# Reading a nanobody interface with a TonB C-terminal domain

The target is a TonB C-terminal domain-containing protein from Gammaproteobacteria: MIFELITVASLVNFYQTENILVESCVGEPFHIVKFVKPRYPICLRGKTGIVELRAYVDHFGMYNEVKVINATPKRLFDKEARRAVKKWRFNTSEHTERCFNITIKFPIGKMEVMP

The starting binder is a nanobody: QVQLQESGGGLVQPGGSLRLSCTASESLSSIVLIGWYRQISGKERELVARIDIEDGTIDYSDSVKGRFTITRDNTKNTVYLQMNSLKRGDTAVYYCNAQTNRRDKSEKIWGQGTQVTVSS

Predicted structure:
């Protein structure tokens, strides 16, 4: 089951696709204004992974910091996950610091390396 | 602790240009994010432009895209804000801001501010 991004007029408590889960750390509503899909590292053909991140976001919806909390396997997918999340933009808010927990399963969609 | 020194503000006519400089007291490699915010009189401080030093990503506010350009010179530990096609609405105090991440601690550091006035 896949949840689509909801437009500016709607806020959600979480965003979820088959491969990506985003939750506010405190459960407050949000939406993602700009989403960038993490790239699959070309040299890891056939491998899968899960990366857990925490993003701290300013009131403009842009990151202050993106931490990798856990990666399984380690050091395979975490760089691409972090790079992608740094390019996301969340809704504006009066809060100057917000927190999001993000889980990304690799691979995502049909971004496959050719054999 | 990193210190920031701003310069380059001043008075300019609409349509004119200015270049702001922000020099860090240490190598830019010790900084994670660096750029400019501005405070228009009577309003909250807002992002203008910033650079992620790790990957070179640049973010601009929508109000300045296409008119302002942020660049860096690592040999001088300096970032520049080239402001072209200035409008009266760009009048503000411009602050350099850096975020460091020294192992266990993330800190934000502000410069003293430099006034930019766009007026005929």

The site spans strand, loop and helix. Binder Tyr37 rests on target Phe60, Leu47 and Asp59 on Met62, and Leu33 on Tyr63 and Asn64. Binder Arg50 and Asp52 hydrogen-bond to Tyr63, and Gln99 and Lys108 to Asn64. In CDR2, Asp52, Glu54 and Asp55 form salt bridges with the target's helical Lys86, and Glu54 also reaches Arg82.

All structures and effects on binding here are computational predictions, not measurements. Numbering is sequential along each chain. Every substitution is in the binder, and each mutant is compared with the parent sequence, the best design so far.

## Q99Y and T100A

Problem: What do Q99Y and T100A do in CDR3?

Solution: Computed binding is essentially unchanged. Tyr99 packs on target Asn64 and Glu65, perhaps offsetting the hydrogen bonds that Gln99 and Lys108 made to Asn64. Position 100 makes no lasting contact either way. Neither substitution is kept.

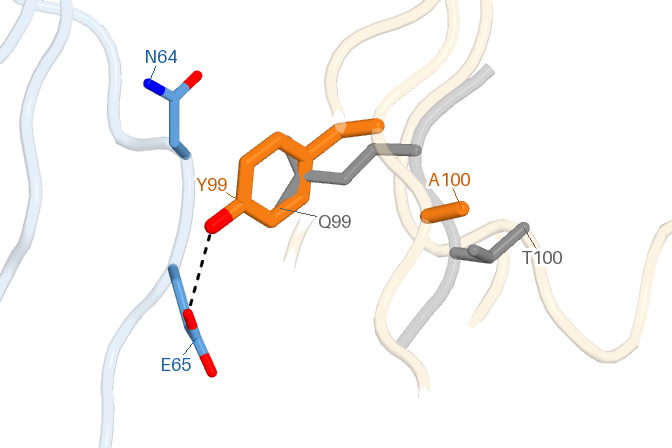
Q99Y and T100A near target Asn64 and Glu65, with old side chains gray, new ones orange and target residues blue. The close-ups each come from a single predicted structure, whose polar contacts are dashed; the description keeps to bonds found in a majority of the models.

## D55L

Problem: How does CDR2 respond to D55L?

Solution: The mutant is predicted to bind more weakly and is dropped. Leucine cannot reproduce Asp55's salt bridge to target Lys86, and a greasy side chain may suit this charged patch poorly. No reliable pose emerges to confirm that.

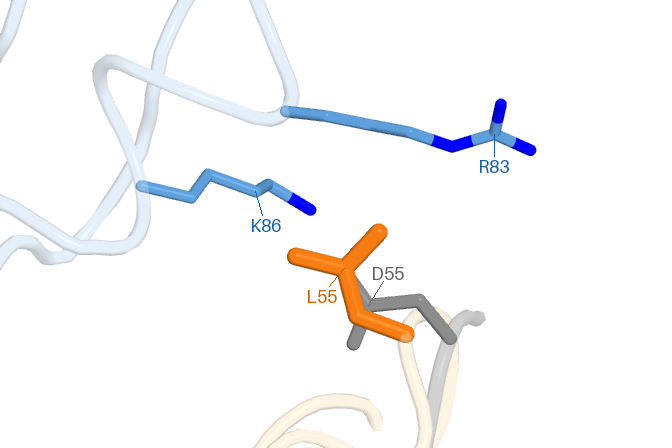
D55L beside target Arg83 and Lys86.

## L33V and D55T

Problem: What if L33V in CDR1 accompanies D55T?

Solution: Computed binding goes down, so the parent sequence stands. Valine shortens the side chain that packed on target Tyr63 and Asn64, while threonine removes a charge facing Lys86. The pose is uncertain, and we cannot apportion the loss.

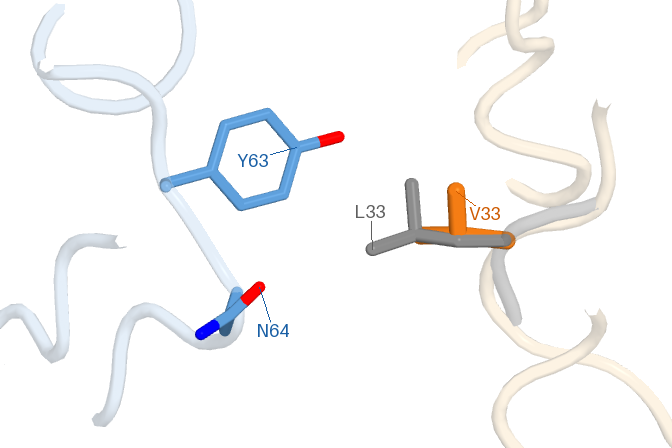
L33V, overlaid on the earlier pose, with target Tyr63 and Asn64.

## D52W

Problem: How does D52W fare in CDR2?

Solution: It is predicted to destabilize the complex and is discarded. Asp52 bonded to target Tyr63 and Lys86. The bulky indole may not fit between them, though the mutant has no dependable pose to inspect.

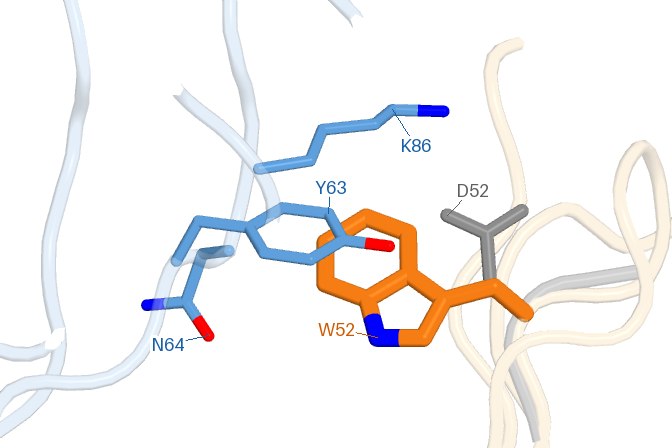
D52W, overlaid on the earlier pose, with target Tyr63, Asn64 and Lys86.

## Q99T

Problem: What follows from Q99T in CDR3?

Solution: Computed binding goes up, and this mutant becomes the parent sequence. Gln99 packed on target Asn64 and hydrogen-bonded to its backbone, whereas Thr99 only grazes it. The contacts do not explain the gain.

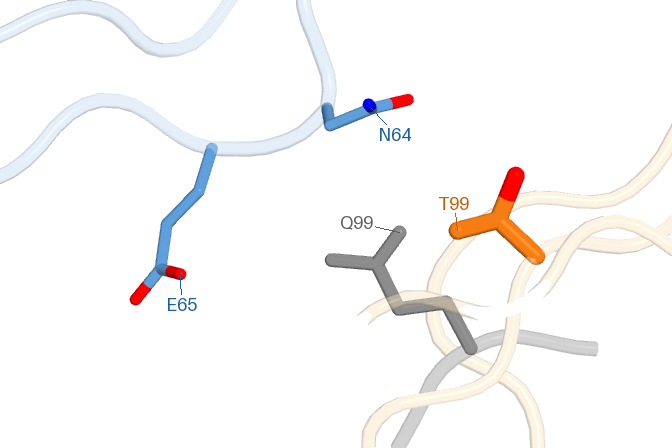
Q99T near target Asn64 and Glu65.

## D52W and T99L

Problem: What happens when D52W is paired with T99L?

Solution: The predicted loss is large, and both are dropped. Asp52's bonds to target Tyr63 and Lys86 are sacrificed, and leucine replaces the threonine that brushed Asn64. No trustworthy pose results. Tryptophan has already fared poorly alone, but leucine's share is unknown.

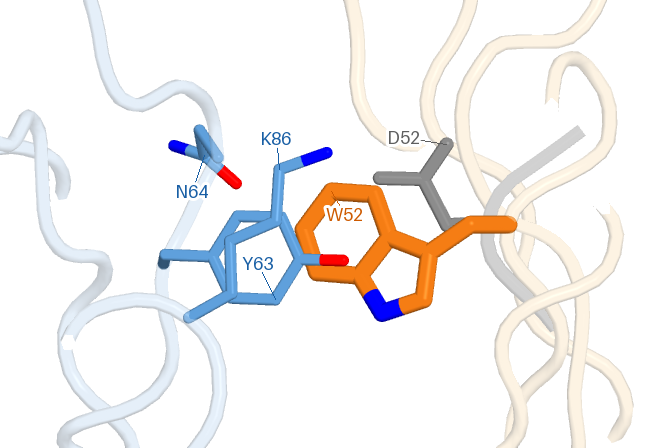
D52W, overlaid on the earlier pose, beside target Tyr63, Asn64 and Lys86.

## V32L and T57D

Problem: What do V32L in CDR1 and T57D in CDR2 do together?

Solution: They are predicted to boost binding, and both join the parent sequence. Before and after, position 32 only skims target Asn64, and position 57 only skims Lys87. An extra acid may suit the basic helix, but the contacts show no clear cause, and neither substitution can take the credit.

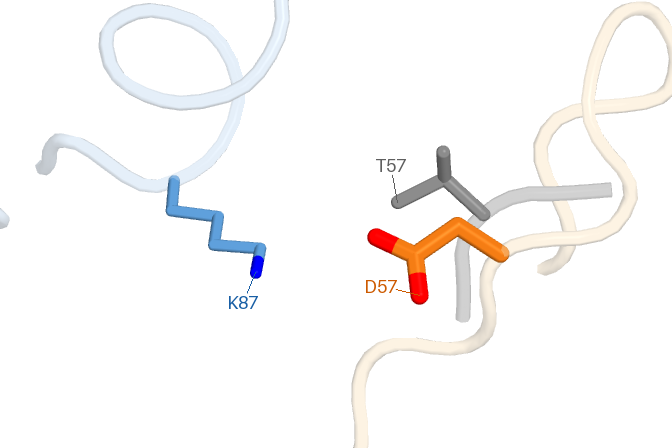
T57D near target Lys87.

## S106R

Problem: How does S106R in CDR3 affect the complex?

Solution: Computed binding goes up sharply, and Arg106 is carried forward. Ser106 packed on target Asn64 and hydrogen-bonded to Glu97. Arg106 packs on Tyr56, Asn64, Glu65 and Glu97, forms salt bridges with both glutamates, and hydrogen-bonds through its backbone to Glu97. These gains apparently outweigh the like charge of nearby Lys67.

Elsewhere, binder Asp104 now pairs with that lysine, Leu32 packs on Glu65, and Lys108 packs on Phe60.

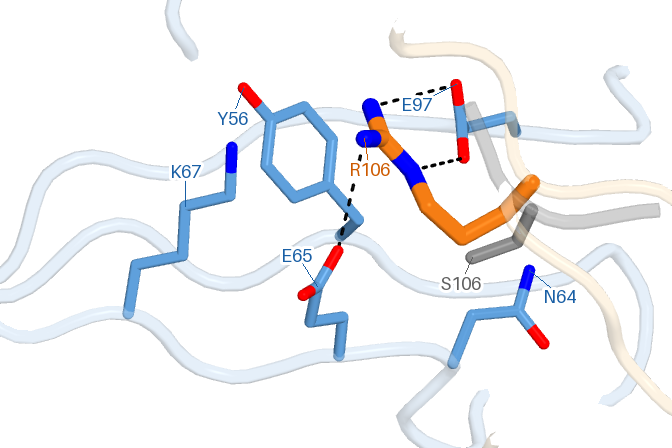
S106R among target Tyr56, Asn64, Glu65, Lys67 and Glu97.

## E54Q

Problem: What is the effect of E54Q in CDR2?

Solution: Predicted binding holds steady, and the parent sequence stays. Salt bridges to target Arg82 and Lys86 give way to a hydrogen bond with Arg82. Neighboring acids seem to compensate: binder Asp52 and Asp55 pick up Arg82, and Asp57 picks up Lys86.

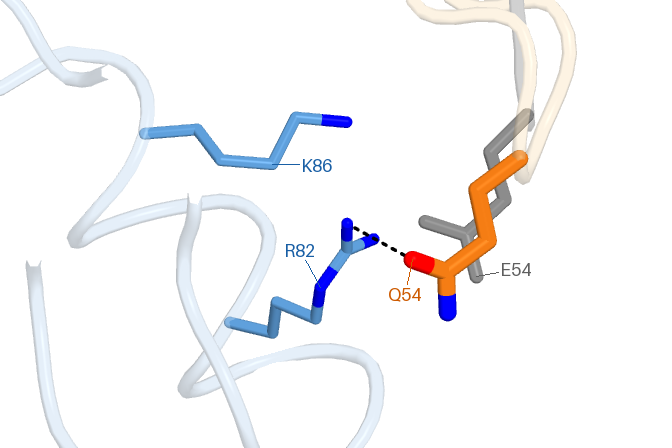
E54Q with target Arg82 and Lys86.

## D52Q and D104E

Problem: Where do D52Q in CDR2 and D104E in CDR3 leave us?

Solution: The pair is predicted to diminish binding and is set aside. Gln52 hydrogen-bonds to target Lys86 but gives up the salt bridge and the Tyr63 bond. Glu104, although still acidic, loses Lys67. Binder Glu54 and Asp59 also lose salt bridges while Asp55 and Asp57 gain them. Either substitution could be responsible.

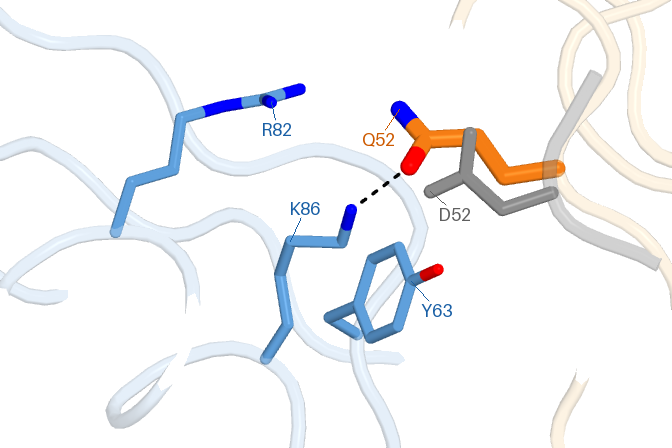
D52Q with target Tyr63, Arg82 and Lys86.

## D52S

Problem: What does D52S do on its own?

Solution: Computed binding hardly moves, and serine is not adopted. Ser52 loses both of aspartate's bonds and merely brushes target Tyr63. Binder Glu54 lets go of Lys86 and Asp59 of Arg89, but Asp55 gains Arg82 and Asp57 gains Lys86. The acids again appear to cover for one another.

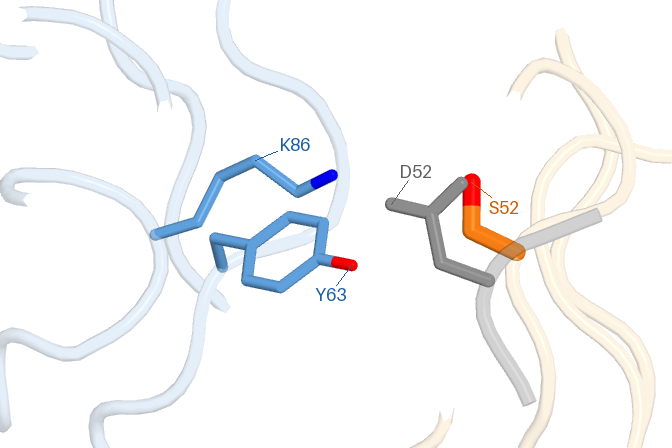
D52S near target Tyr63 and Lys86.

## R106K

Problem: What comes of R106K in CDR3?

Solution: The mutant is predicted to bind far more weakly, so arginine stays. Lys106 retains both salt bridges but loses the packing on target Tyr56 and Glu97 and the backbone hydrogen bond. Binder Leu32 and Asn101 also lose Glu65, and Thr99 loses its packing on Asn64. Charge alone seems insufficient; arginine's broad, flat guanidinium probably helps seat the loop.

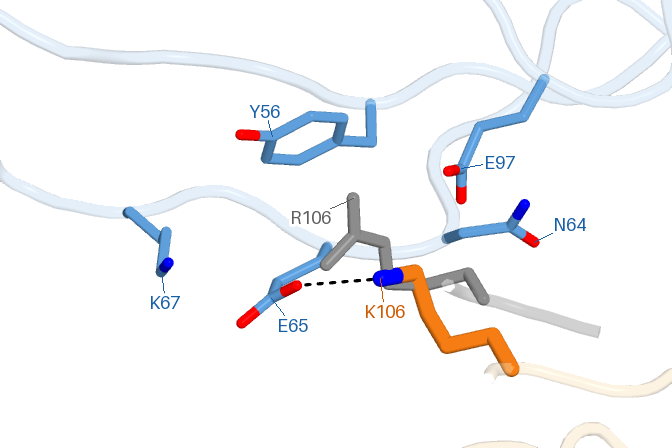
R106K among target Tyr56, Asn64, Glu65, Lys67 and Glu97.

## D104L

Problem: How does CDR3 take D104L?

Solution: The result is a predicted loss, and Asp104 remains. Leu104 trades the salt bridge with target Lys67 for a glancing touch on Ser24, and binder Lys108 comes off Phe60. Since glutamate also missed Lys67, both charge and length may matter here.

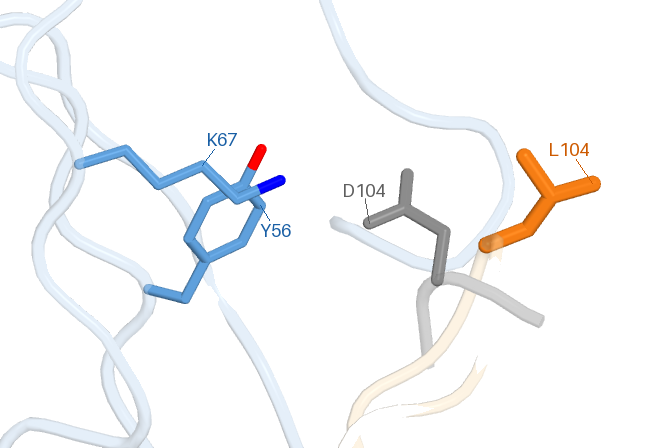
D104L near target Tyr56 and Lys67.

## D55T

Problem: What does D55T do alone in the current parent sequence?

Solution: Predicted binding is about the same, and the substitution is not kept. Thr55 only grazes target Lys86, so this salt bridge looks dispensable here. That casts suspicion on L33V in the earlier pair, although the parent sequence has since changed.

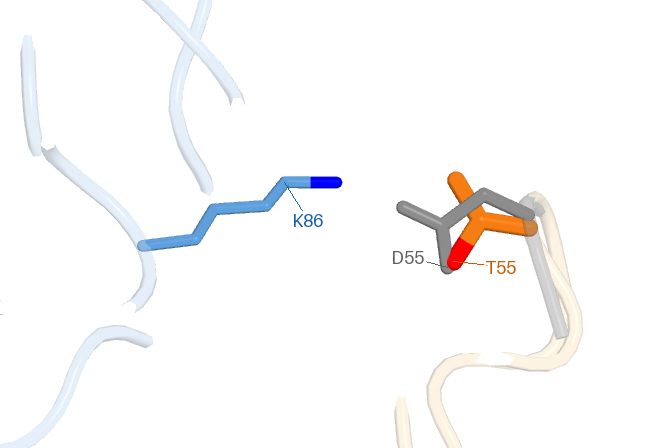
D55T beside target Lys86.

## L33N

Problem: What happens with L33N in CDR1?

Solution: Computed binding goes down, and leucine is retained. Asn33 still packs on target Tyr63 and adds hydrogen bonds to it and to the Asn64 backbone. However, binder Tyr37 leaves Phe60 and Leu47 leaves Met62. Glu54 loses Lys86 and approaches the like-charged Glu65, while Asp52 and Asp55 gain Arg82. The new bonds seem to cost hydrophobic packing across the framework.

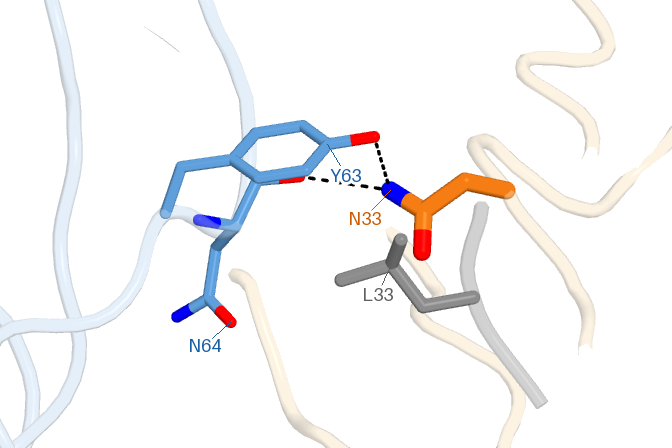
L33N with target Tyr63 and Asn64.

## D55Y and D104L

Problem: What results from combining D55Y with D104L?

Solution: The pair is predicted to destabilize the complex greatly, and neither is kept. Tyr55 packs on target Arg82 instead of pairing with Lys86. Leu104 abandons Lys67, packing on Leu21 and forming a backbone hydrogen bond to Ser24. Binder Glu54 loses both salt bridges and Lys108 leaves Phe60, though Asp57 gains Lys86. D104L alone costs less, suggesting that tyrosine adds to the damage.

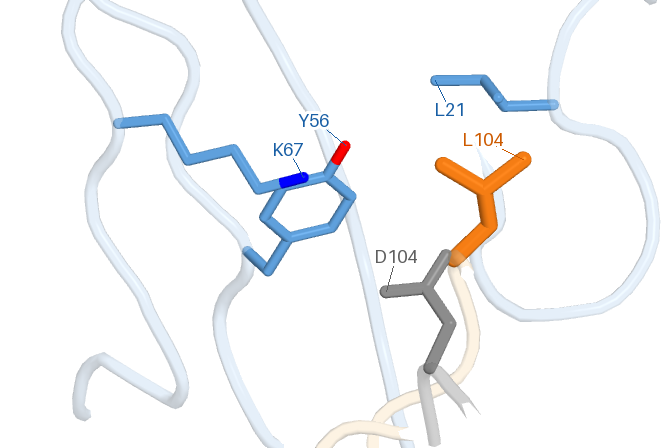
D104L with target Leu21, Tyr56 and Lys67.

## D52E

Problem: How does D52E compare?

Solution: Computed binding stays level, so Asp52 remains. Glu52 keeps the bonds to target Tyr63 and Lys86, packs on Tyr63 and reaches Arg82. Binder Asp55 and Asp57 gain salt bridges and Asp59 packs on Met62, but Glu54 loses both its partners. The contacts seem largely redistributed.

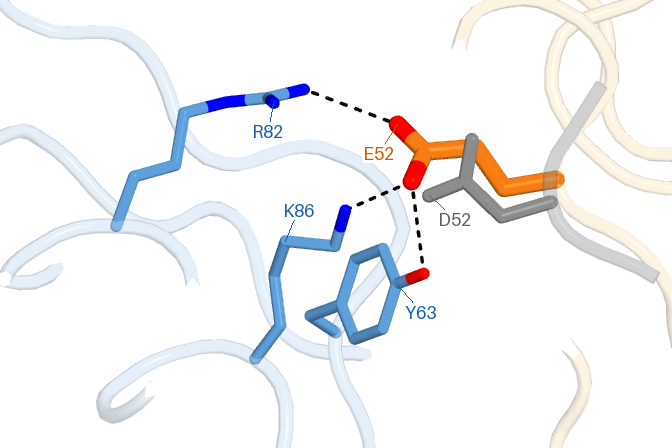
D52E with target Tyr63, Arg82 and Lys86.

## What this target wants

The best design carries V32L, T57D, Q99T and S106R: QVQLQESGGGLVQPGGSLRLSCTASESLSSILLIGWYRQISGKERELVARIDIEDGDIDYSDSVKGRFTITRDNTKNTVYLQMNSLKRGDTAVYYCNATTNRRDKREKIWGQGTQVTVSS

Its modelled interface is confident, and it is predicted to bind far more tightly than the starting nanobody.

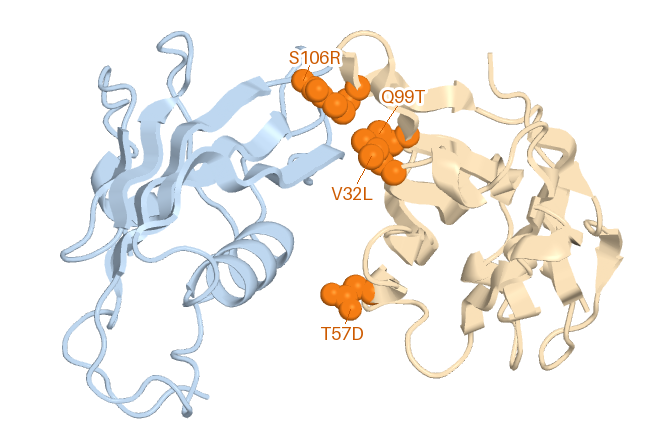
The final complex, with the target pale blue, the binder pale orange and the changed side chains as orange spheres.

The predictions favor arginine at binder position 106, packed against target Tyr56 and paired with Glu65 and Glu97, with aspartate at 104 to meet Lys67. They favor leucine at 33 against Tyr63 and Asn64, and threonine over glutamine at 99. Leu32 and Asp57 are supported only as a pair. Binder Tyr37, Arg45, Lys108 and Trp110 surround Phe60, and Leu47 covers Met62, although these positions were never varied.

Facing target Arg82 and Lys86, the predictions favor an acidic CDR2 whose individual charges are negotiable: Ser52, Glu52, Gln54 and Thr55 are each tolerated singly. They argue against tryptophan at 52, bulky hydrophobic side chains at 55, leucine at 104, asparagine at 33 and lysine at 106.